Engineer: The target is a nucleotidyltransferase domain protein from Moorella: MMAAKDLAIARKVKERLTGKIPLYEVRLFGSRARGQASPDSDLDLYLETGPLSREQKRLISEVAWEVGFENDVVIVPLAVNRNEALNGPFSISPLYRSIKKEGIKV

The starting design is an 86-residue minibinder: MSEEVKGMSKSEVLDKAVKEGIISRKMARSLFQNEDFLDRIAEYAREGKSEEMLEYLAEKLKLNGSNARKKREALFKLAAMLAAAQ

Computed backbone of the complex, before any changes:
């Protein structure tokens, strides 16, 4: 129930970014993914991407802001380059492991 | 009144708007993340371009339906406050 609305919001972000950035995977994570969120909780969104231009980074921020504003939630995007997610220091971080374990694929 | 906000920063105007019940604290947090948007709506308000602002809100934020009336009204009030703060 709670995850269904949050998933729909996250899907809007994915849809607006698809075809405009090298986007490989989107996951909802954090308290909303764990079912522990209040209505006031941020919507934490993991974006696994290829290399991003300055304009593409700006687009991610703008889309997250627009979708969040439309749906009365603050969306916090975490964009991570796929190579860093797989092979860099982030790959062994507790945060990355939590995202892959508890995150809900969009 | 315009004198009440004159000289306030964007964050101070947003805080005042929350205290007056114009916007929620969550909405203020979201709005502060996009200072370019705040500058743009303040400019529309300063120039008296209400129709252009309405069109801008509809296009950028999908605020053209009846269920968006409260948000549109809040943004028009906020834009006037931001314009007056300059």
């Amino acid at each position: 129930m709670m995850a269904a609305k949050d998933l729909a919001i996250a899907r809007k972000v994915k849809e607006r970014l698809t075809g405009k950035i090298p986007l490989y995977e989107v996951r909802l994570f954090g308290s909303r993914a764990r079912g522990q969120a209040s209505p006031d909780s941020d919507l934490d969104l993991y974006l696994e991407t290829g290399p991003l231009s300055r304009e593409q980074k700006r687009l991610i921020s703008e889309v997250a802001w627009e979708v969040g504003f439309e749906n009365d939630v603050v969306i916090v995007p975490l964009a991570v380059n796929r190579n860093e997610a797989l092979n860099g220091p982030f790959s062994i971080s507790p945060l990355y492991r939590s995202i892959k374990k508890e995150g809900i694929k969009v | 009144m315009s004198e009440e906000v004159k000289g306030m920063s964007k964050s101070e105007v947003l805080d005042k708007a929350v205290k007056e019940g114009i916007i929620s604290r969550k909405m203020a947090r979201s709005l502060f993340q996009n200072e370019d948007f705040l500058d743009r709506i303040a400019e529309y308000a300063r120039e008296g371009k209400s129709e252009e602002m309405l069109e801008y809100l509809a296009e950028k934020l999908k605020l053209n339906g009846s269920n968006a009336r409260k948000k549109r009204e809040a943004l028009f009030k906020l834009a006037a406050m931001l314009a007056a703060a300059q």

Where do they meet?

Analyst: Every structure and binding effect here is computed, and none is measured in a laboratory. The target site has two aromatic residues, W65 and F69, beside V74, with acidic D40, D42, E62, E66, E70 and D72 around them. Binder M27, L31, F37, L61 and L75 rest against the aromatics, while K26, R29, K60 and K71 form salt bridges.

Engineer: The first binder mutant has Q to L at position 33, N to R at 34, K to M at 60 and L to N at 63. Is binding preserved, improved or reduced?

Analyst: Reduced, in the prediction. Binder L33 and M60 reach target W65, and N63 hydrogen-bonds to target E70. But the binder loses N34's hydrogen bond to target E62, K60's salt bridges to E62 and E66, and the packing of F37 and L61 against W65. Those losses seem to outweigh the gains. The starting design remains the parent sequence.

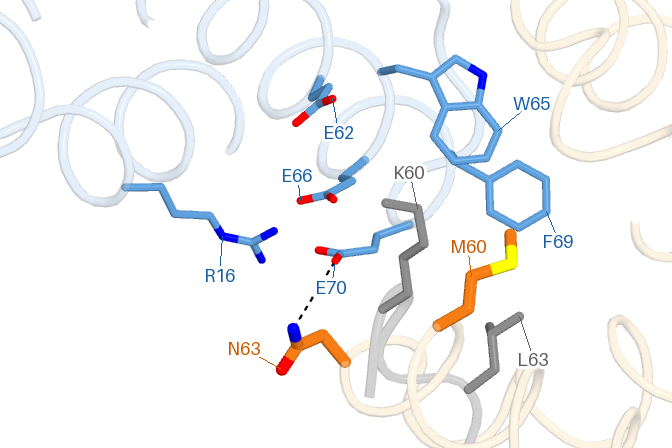
K to M at position 60 and L to N at 63 near target E62, W65, E66, F69 and E70, with old side chains gray, new ones orange and target residues blue. Each close-up shows one of several predicted models, with close polar atoms joined by dashes; a bond that most other predictions lack is treated as absent in the text.

Engineer: Does R to W at position 29, with L to W at 31 and K to R at 62, weaken or strengthen the association?

Analyst: It is predicted to weaken it greatly, leaving no reliable pose. Tryptophan cannot replace binder R29's salt bridge to target D42, and may be too bulky where L31 meets target F69.

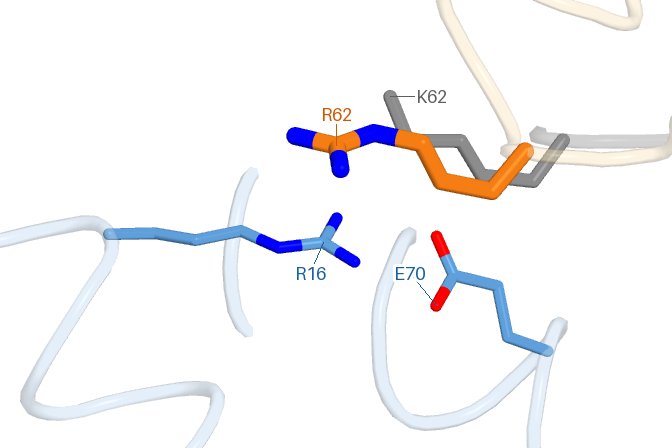
K to R at position 62, with target R16 and E70.

Engineer: Characterise the outcome of K to E at position 26, K to R at 60 and L to Q at 61.

Analyst: Severely impaired predicted binding, with no dependable placement. Binder K26 pairs with target D40 and hydrogen-bonds to the backbone of P39 and D72, so glutamate there probably meets repulsion. Glutamine also puts a polar group where binder L61 covers both target aromatics.

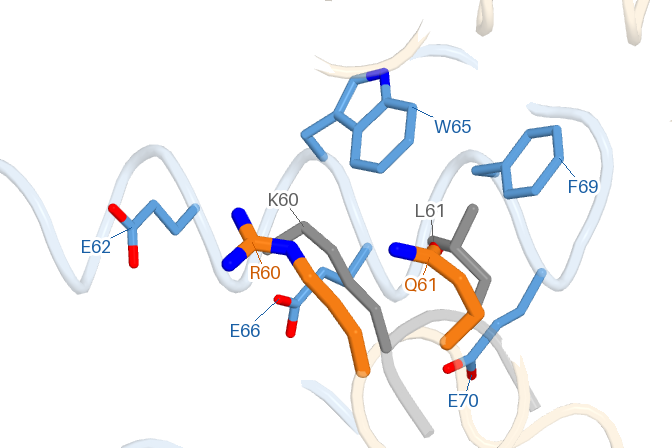
L to Q at position 61 and K to R at 60, with target E62, W65, E66 and F69.

Engineer: Is binding preserved, improved or reduced following R to F at position 29, F to L at 37, L to Y at 61 and K to R at 71?

Analyst: Sharply reduced, as modelled, and the pose is uncertain. The bridge to target D42 again loses its arginine, and binder positions 37 and 61, both against target W65, change shape. No single edit can be blamed.

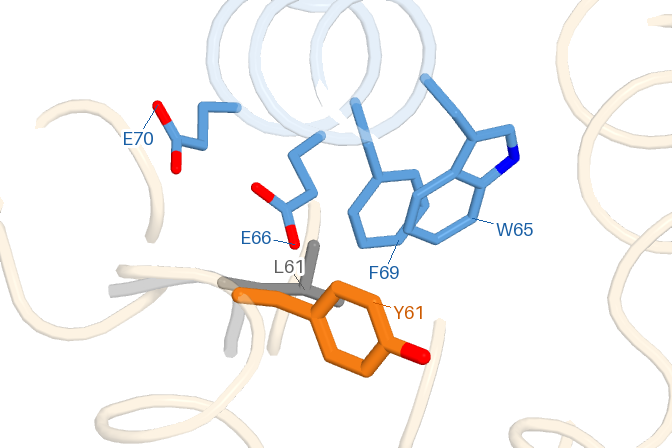
L to Y at position 61, with target W65, E66, F69 and E70.

Engineer: Does the mutant with K to T at position 26, S to V at 30, K to E at 60 and L to F at 61 weaken or strengthen the association?

Analyst: Strengthens it, by prediction, and this becomes the parent sequence. Binder V30 gives up serine's side-chain hydrogen bond to target W65, keeps the backbone one, and nestles against W65, F69 and V74. Binder F61 covers both aromatics, and F37 and L63 now lean on target F69. Binder T26 hydrogen-bonds to target D40, but the salt bridges from 26 and 60 disappear. The extra nonpolar burial plausibly pays for them.

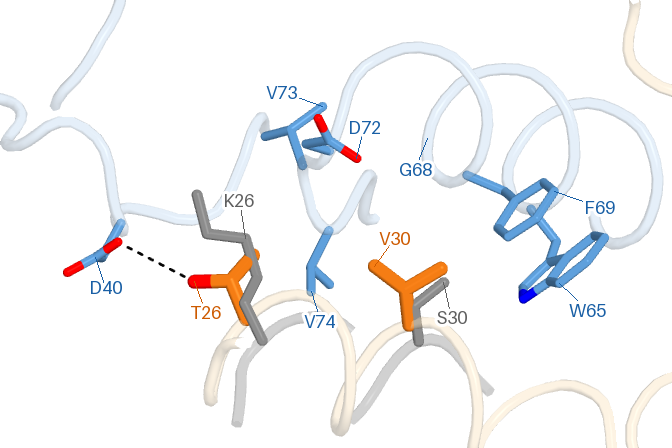
S to V at position 30 and K to T at 26, with target D40, W65, F69 and V74.

Engineer: Characterise Q to E at position 33, E to D at 60, K to L at 71 and L to M at 75.

Analyst: Heavily impaired binding is predicted, without a trustworthy pose. Binder K71 hydrogen-bonds to the backbone of target F69 and pairs with D72, and leucine's side chain can do neither. Binder E33 also adds negative charge near an acidic site.

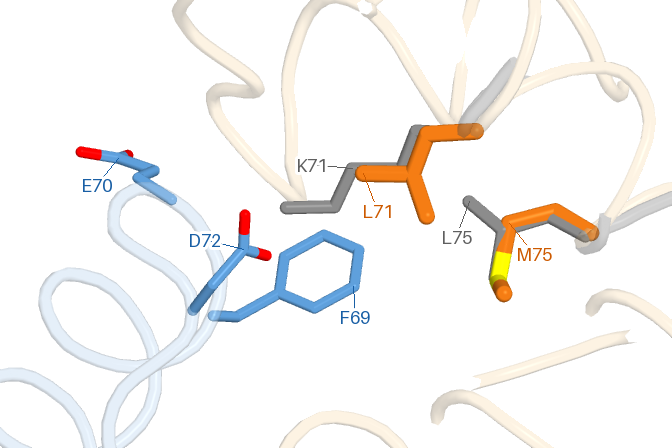
K to L at position 71 and L to M at 75, overlaid on the parent's pose, with target F69, E70 and D72.

Engineer: Is binding preserved, improved or reduced after L to I at position 31, L to F at 63, K to L at 71 and L to E at 75?

Analyst: Greatly reduced in the calculation, which settles on no clear complex. All four original binder residues touch target F69. Losing the lysine and putting a carboxylate beside that ring are both likely costs.

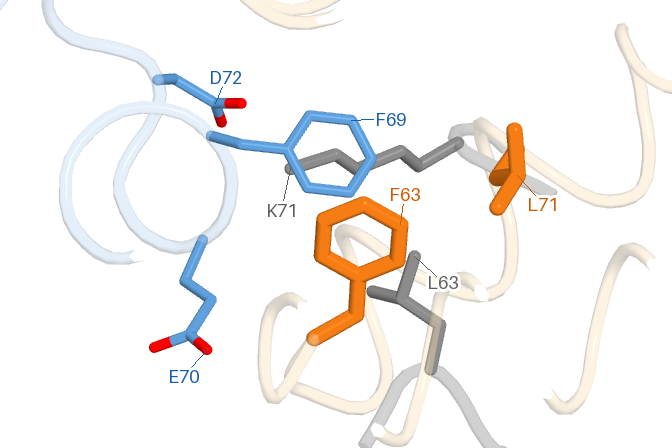
K to L at position 71 and L to F at 63, overlaid on the parent's pose, with target F69, E70 and D72.

Engineer: Does F to K at position 37 with L to K at 75 weaken or strengthen the association?

Analyst: Weakens it drastically, as computed, with no credible pose. Binder F37 contacts target W65 and F69, and L75 contacts F69. Although the site is acidic, these positions face its rings, where burying a charge is probably expensive.

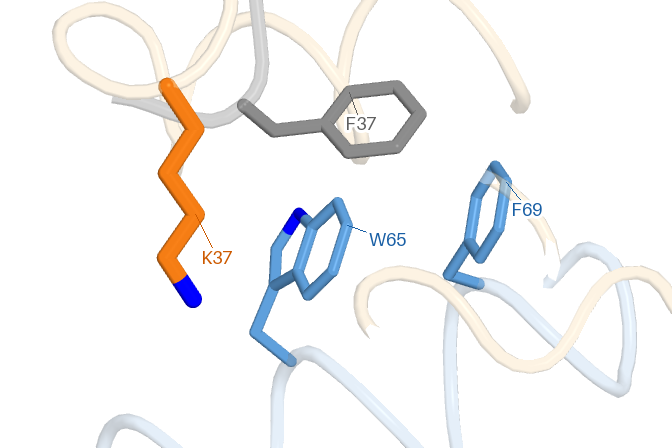
F to K at position 37, overlaid on the parent's pose, with target W65 and F69.

Engineer: Characterise M to F at position 27, V to D at 30, Q to G at 33 and N to P at 67.

Analyst: Strongly impaired predicted binding, and the placement is unresolved. Aspartate brings charge to where binder V30 lies among target W65, F69 and V74. Glycine may also loosen that binder helix, and the other edits' effects cannot be separated.

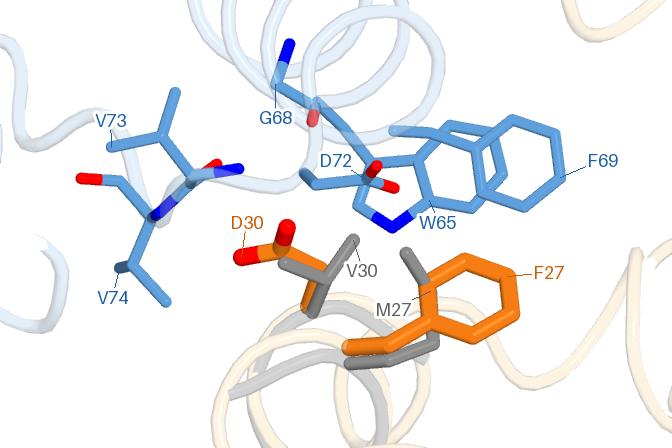
V to D at position 30 and M to F at 27, overlaid on the parent's pose, with target W65, F69, D72 and V74.

Engineer: Is binding preserved, improved or reduced with N to V at position 34, L to I at 63 and L to P at 75?

Analyst: Much reduced, by prediction, with no firm pose. In the parent sequence, N34 touches target W65, while L63 and L75 touch target F69. Proline at 75 may distort the binder helix that also carries K71.

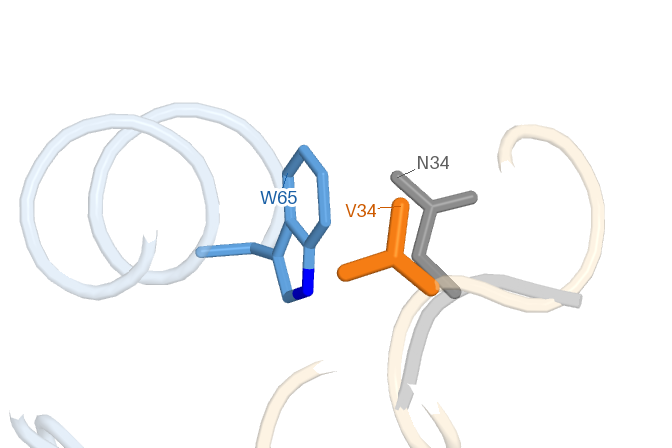
N to V at position 34, overlaid on the parent's pose, with target W65.

Engineer: Do M to Q at position 27, V to Q at 30, N to D at 34 and L to E at 63 weaken or strengthen the association?

Analyst: They are expected to weaken it severely, and no convincing complex emerges. Three nonpolar binder residues around target F69 turn polar, and the binder gains two acids. Both changes probably suit this surface poorly.

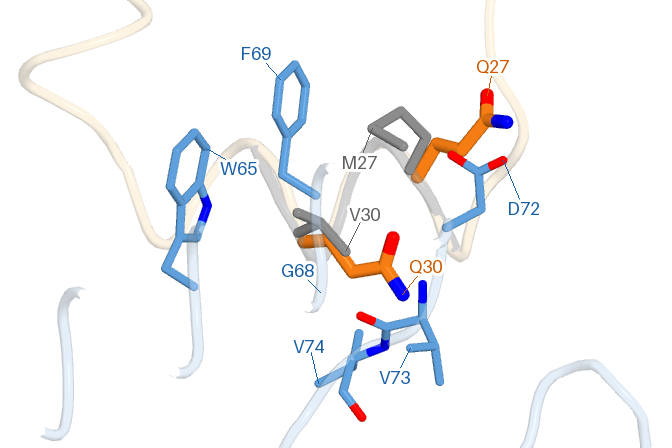
V to Q at position 30 and M to Q at 27, overlaid on the parent's pose, with target W65, F69, D72 and V74.

Engineer: Characterise L to P at position 31, F to L at 37 and L to F at 75.

Analyst: Badly impaired binding in the model, with the pose in doubt. All three positions line target F69. Proline may disrupt the helix bearing binder R29 and V30, and moving a ring from 37 to 75 need not preserve the fit.

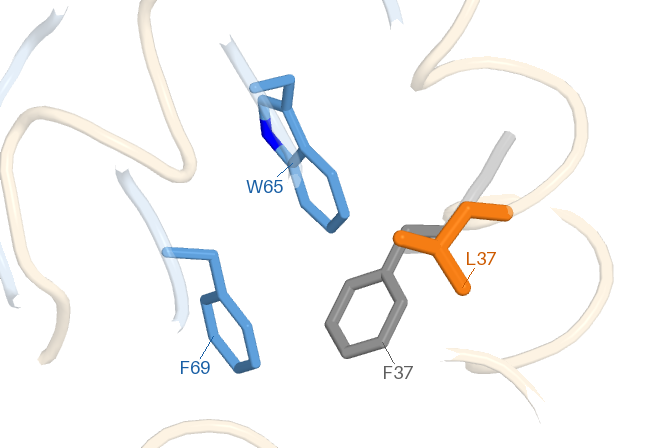
F to L at position 37, with target W65 and F69.

Engineer: Is binding preserved, improved or reduced following L to I at position 31, F to L at 61 and L to T at 63?

Analyst: Reduced by a wide margin, as predicted. Binder I31 and T63 no longer press against target F69, and only graze W65 and E70 respectively. Binder L61 keeps target F69 but loses W65. Thinner coverage of the aromatics is the likely cause.

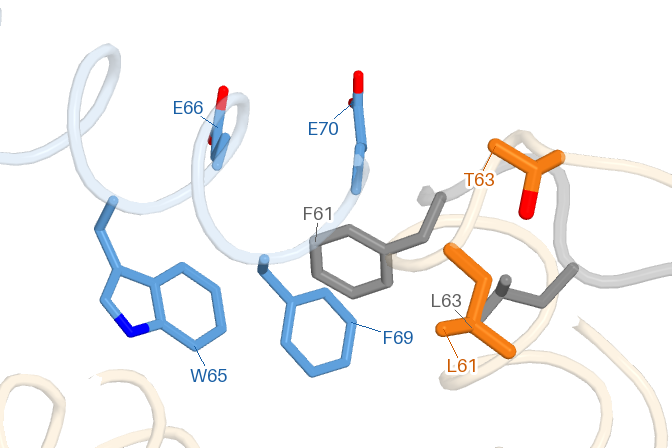
F to L at position 61 and L to T at 63, with target W65, E66, F69 and E70.

Engineer: Does E to K at position 60 with A to S at 68 weaken or strengthen the association?

Analyst: Strengthens it in the prediction, and both edits enter the parent sequence. Binder E60 only brushes target E70, whereas K60 forms a salt bridge with target E66. Binder F61 also gains contact with target E70. Position 68 makes no lasting contact either way, so the lysine is the likelier contributor. That suggests the earlier mutant carrying E60 gains despite it.

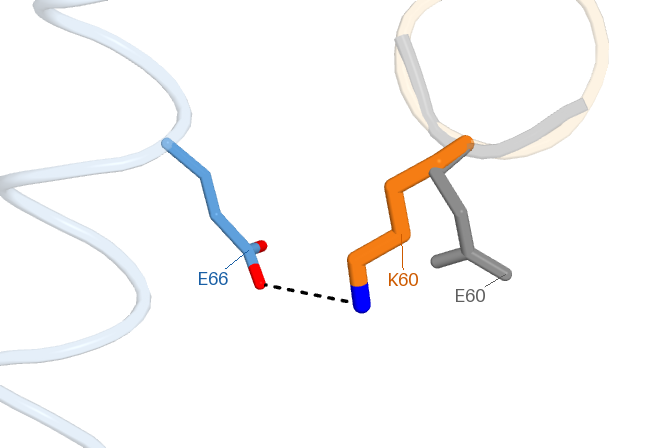
E to K at position 60, with target E66.

Engineer: Characterise V to I at position 13, V to S at 30, A to R at 58 and K to I at 71.

Analyst: Greatly impaired computed binding. Binder S30 regains its side-chain hydrogen bond to target W65 but sheds valine's packing. Binder I71 still touches target F69, without the backbone hydrogen bond or the bridge to D72, and binder F37 and L63 slip off F69. Positions 13 and 58 stay out of contact. New polar links to target D72 and E62 apparently cannot compensate.

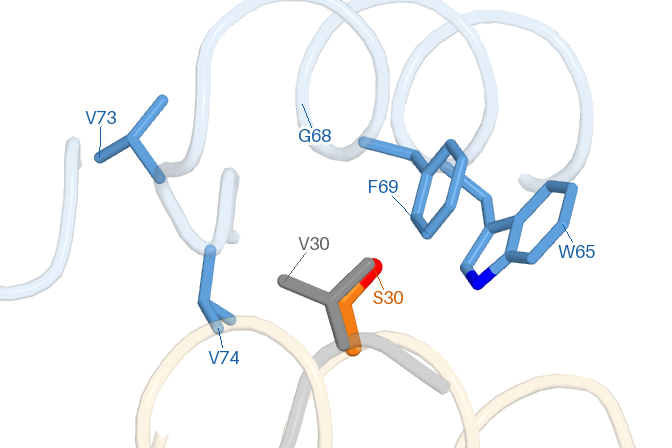
V to S at position 30, with target W65, F69 and V74.

Engineer: Is binding preserved, improved or reduced after V to I at position 30, F to V at 61 and L to M at 75?

Analyst: Improved, as modelled, making this the parent sequence. Binder I30 keeps valine's contacts and extends to target D72 and V73. Binder V61 still meets both aromatics, though no longer target E66 or E70, and M75 retains target F69. Better filling at 30 is a plausible reason, but that edit is not isolated.

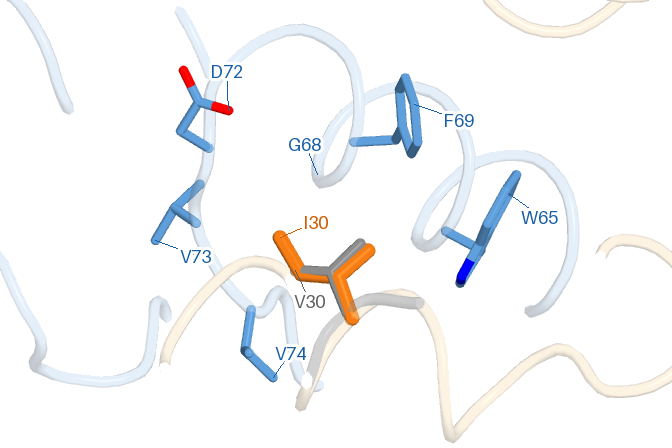
V to I at position 30, with target W65, F69, D72, V73 and V74.

Engineer: Do I to L at position 30, L to Y at 31, K to Q at 60 and K to Q at 62 weaken or strengthen the association?

Analyst: They weaken the predicted association greatly. Binder L30 gains target G68 but loses D72 and V73, and Q60 forfeits the bridges to target E62 and E66. Binder Y31 holds target F69, while M27 leaves it. A hydrogen bond from binder Q62 to target R16 seems too little in return.

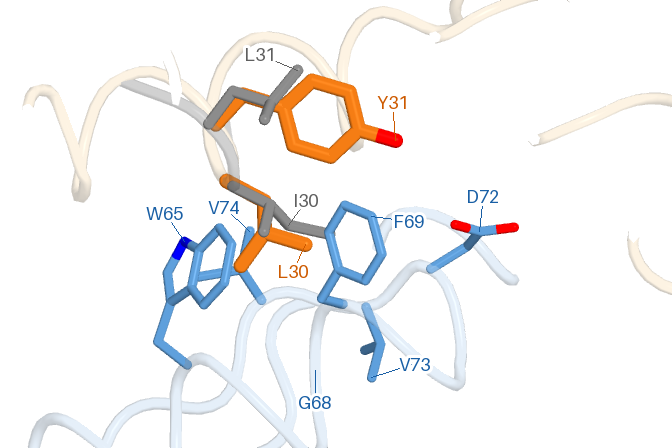
I to L at position 30 and L to Y at 31, with target W65, G68, F69, D72 and V73.

Engineer: Characterise M to F at position 27, K to Q at 60 and K to E at 62.

Analyst: Severely impaired binding is predicted. Binder F27 stays on target F69. The binder's new E62 turns repulsion from target R16 into a salt bridge, but sits near target E70, another acid, despite a backbone hydrogen bond to it. Binder Q60 again loses both bridges, a likely cost shared with the previous mutant.

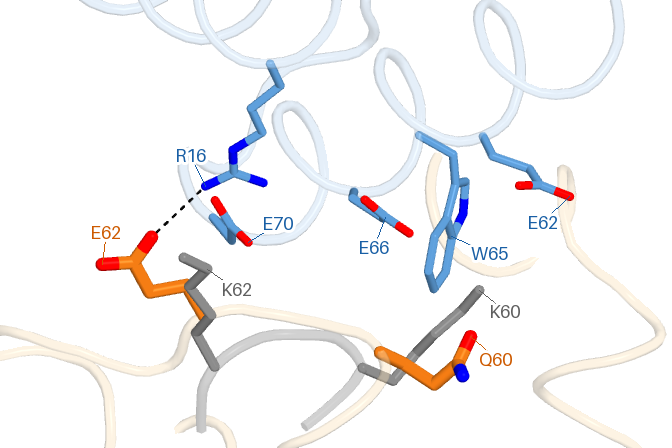
K to E at position 62 and K to Q at 60, with target R16, E62, E66 and E70.

Engineer: Which design is best overall?

Analyst: The last parent sequence, predicted to bind far better than the start. It carries K to T at position 26, S to I at 30, L to V at 61, A to S at 68 and L to M at 75: MSEEVKGMSKSEVLDKAVKEGIISRTMARILFQNEDFLDRIAEYAREGKSEEMLEYLAEKVKLNGSNSRKKREAMFKLAAMLAAAQ

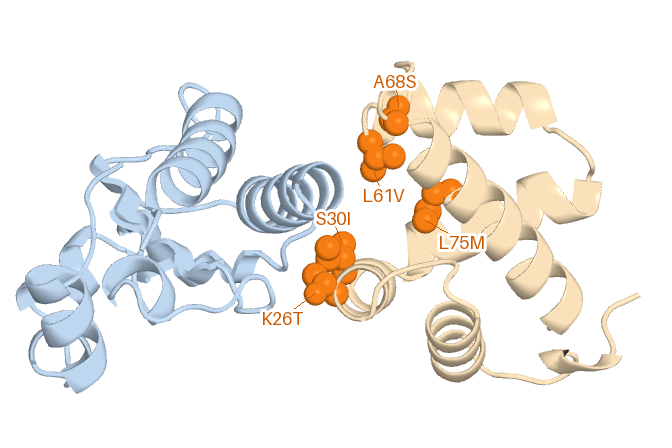
The final complex, with the target pale blue, the binder pale orange and side chains that differ from the start as orange spheres.

Engineer: What does this target want from a binder?

Analyst: The predictions favor a nonpolar cradle around target W65 and F69. That means a beta-branched hydrophobic residue at binder position 30, isoleucine in the best design, supported by M27, L31, F37 and L63. Phenylalanine or valine can serve at 61, and leucine or methionine at 75.

Around the cradle, they favor binder R29 against target D42, K60 against E62 and E66, K71 against D72 and the F69 backbone, and a hydrogen-bond donor at 26 for D40. They disfavor charged or polar replacements in the cradle, prolines in the contacting helices, and removing R29 or K71. Since every mutant combines edits, each single-position preference remains an inference.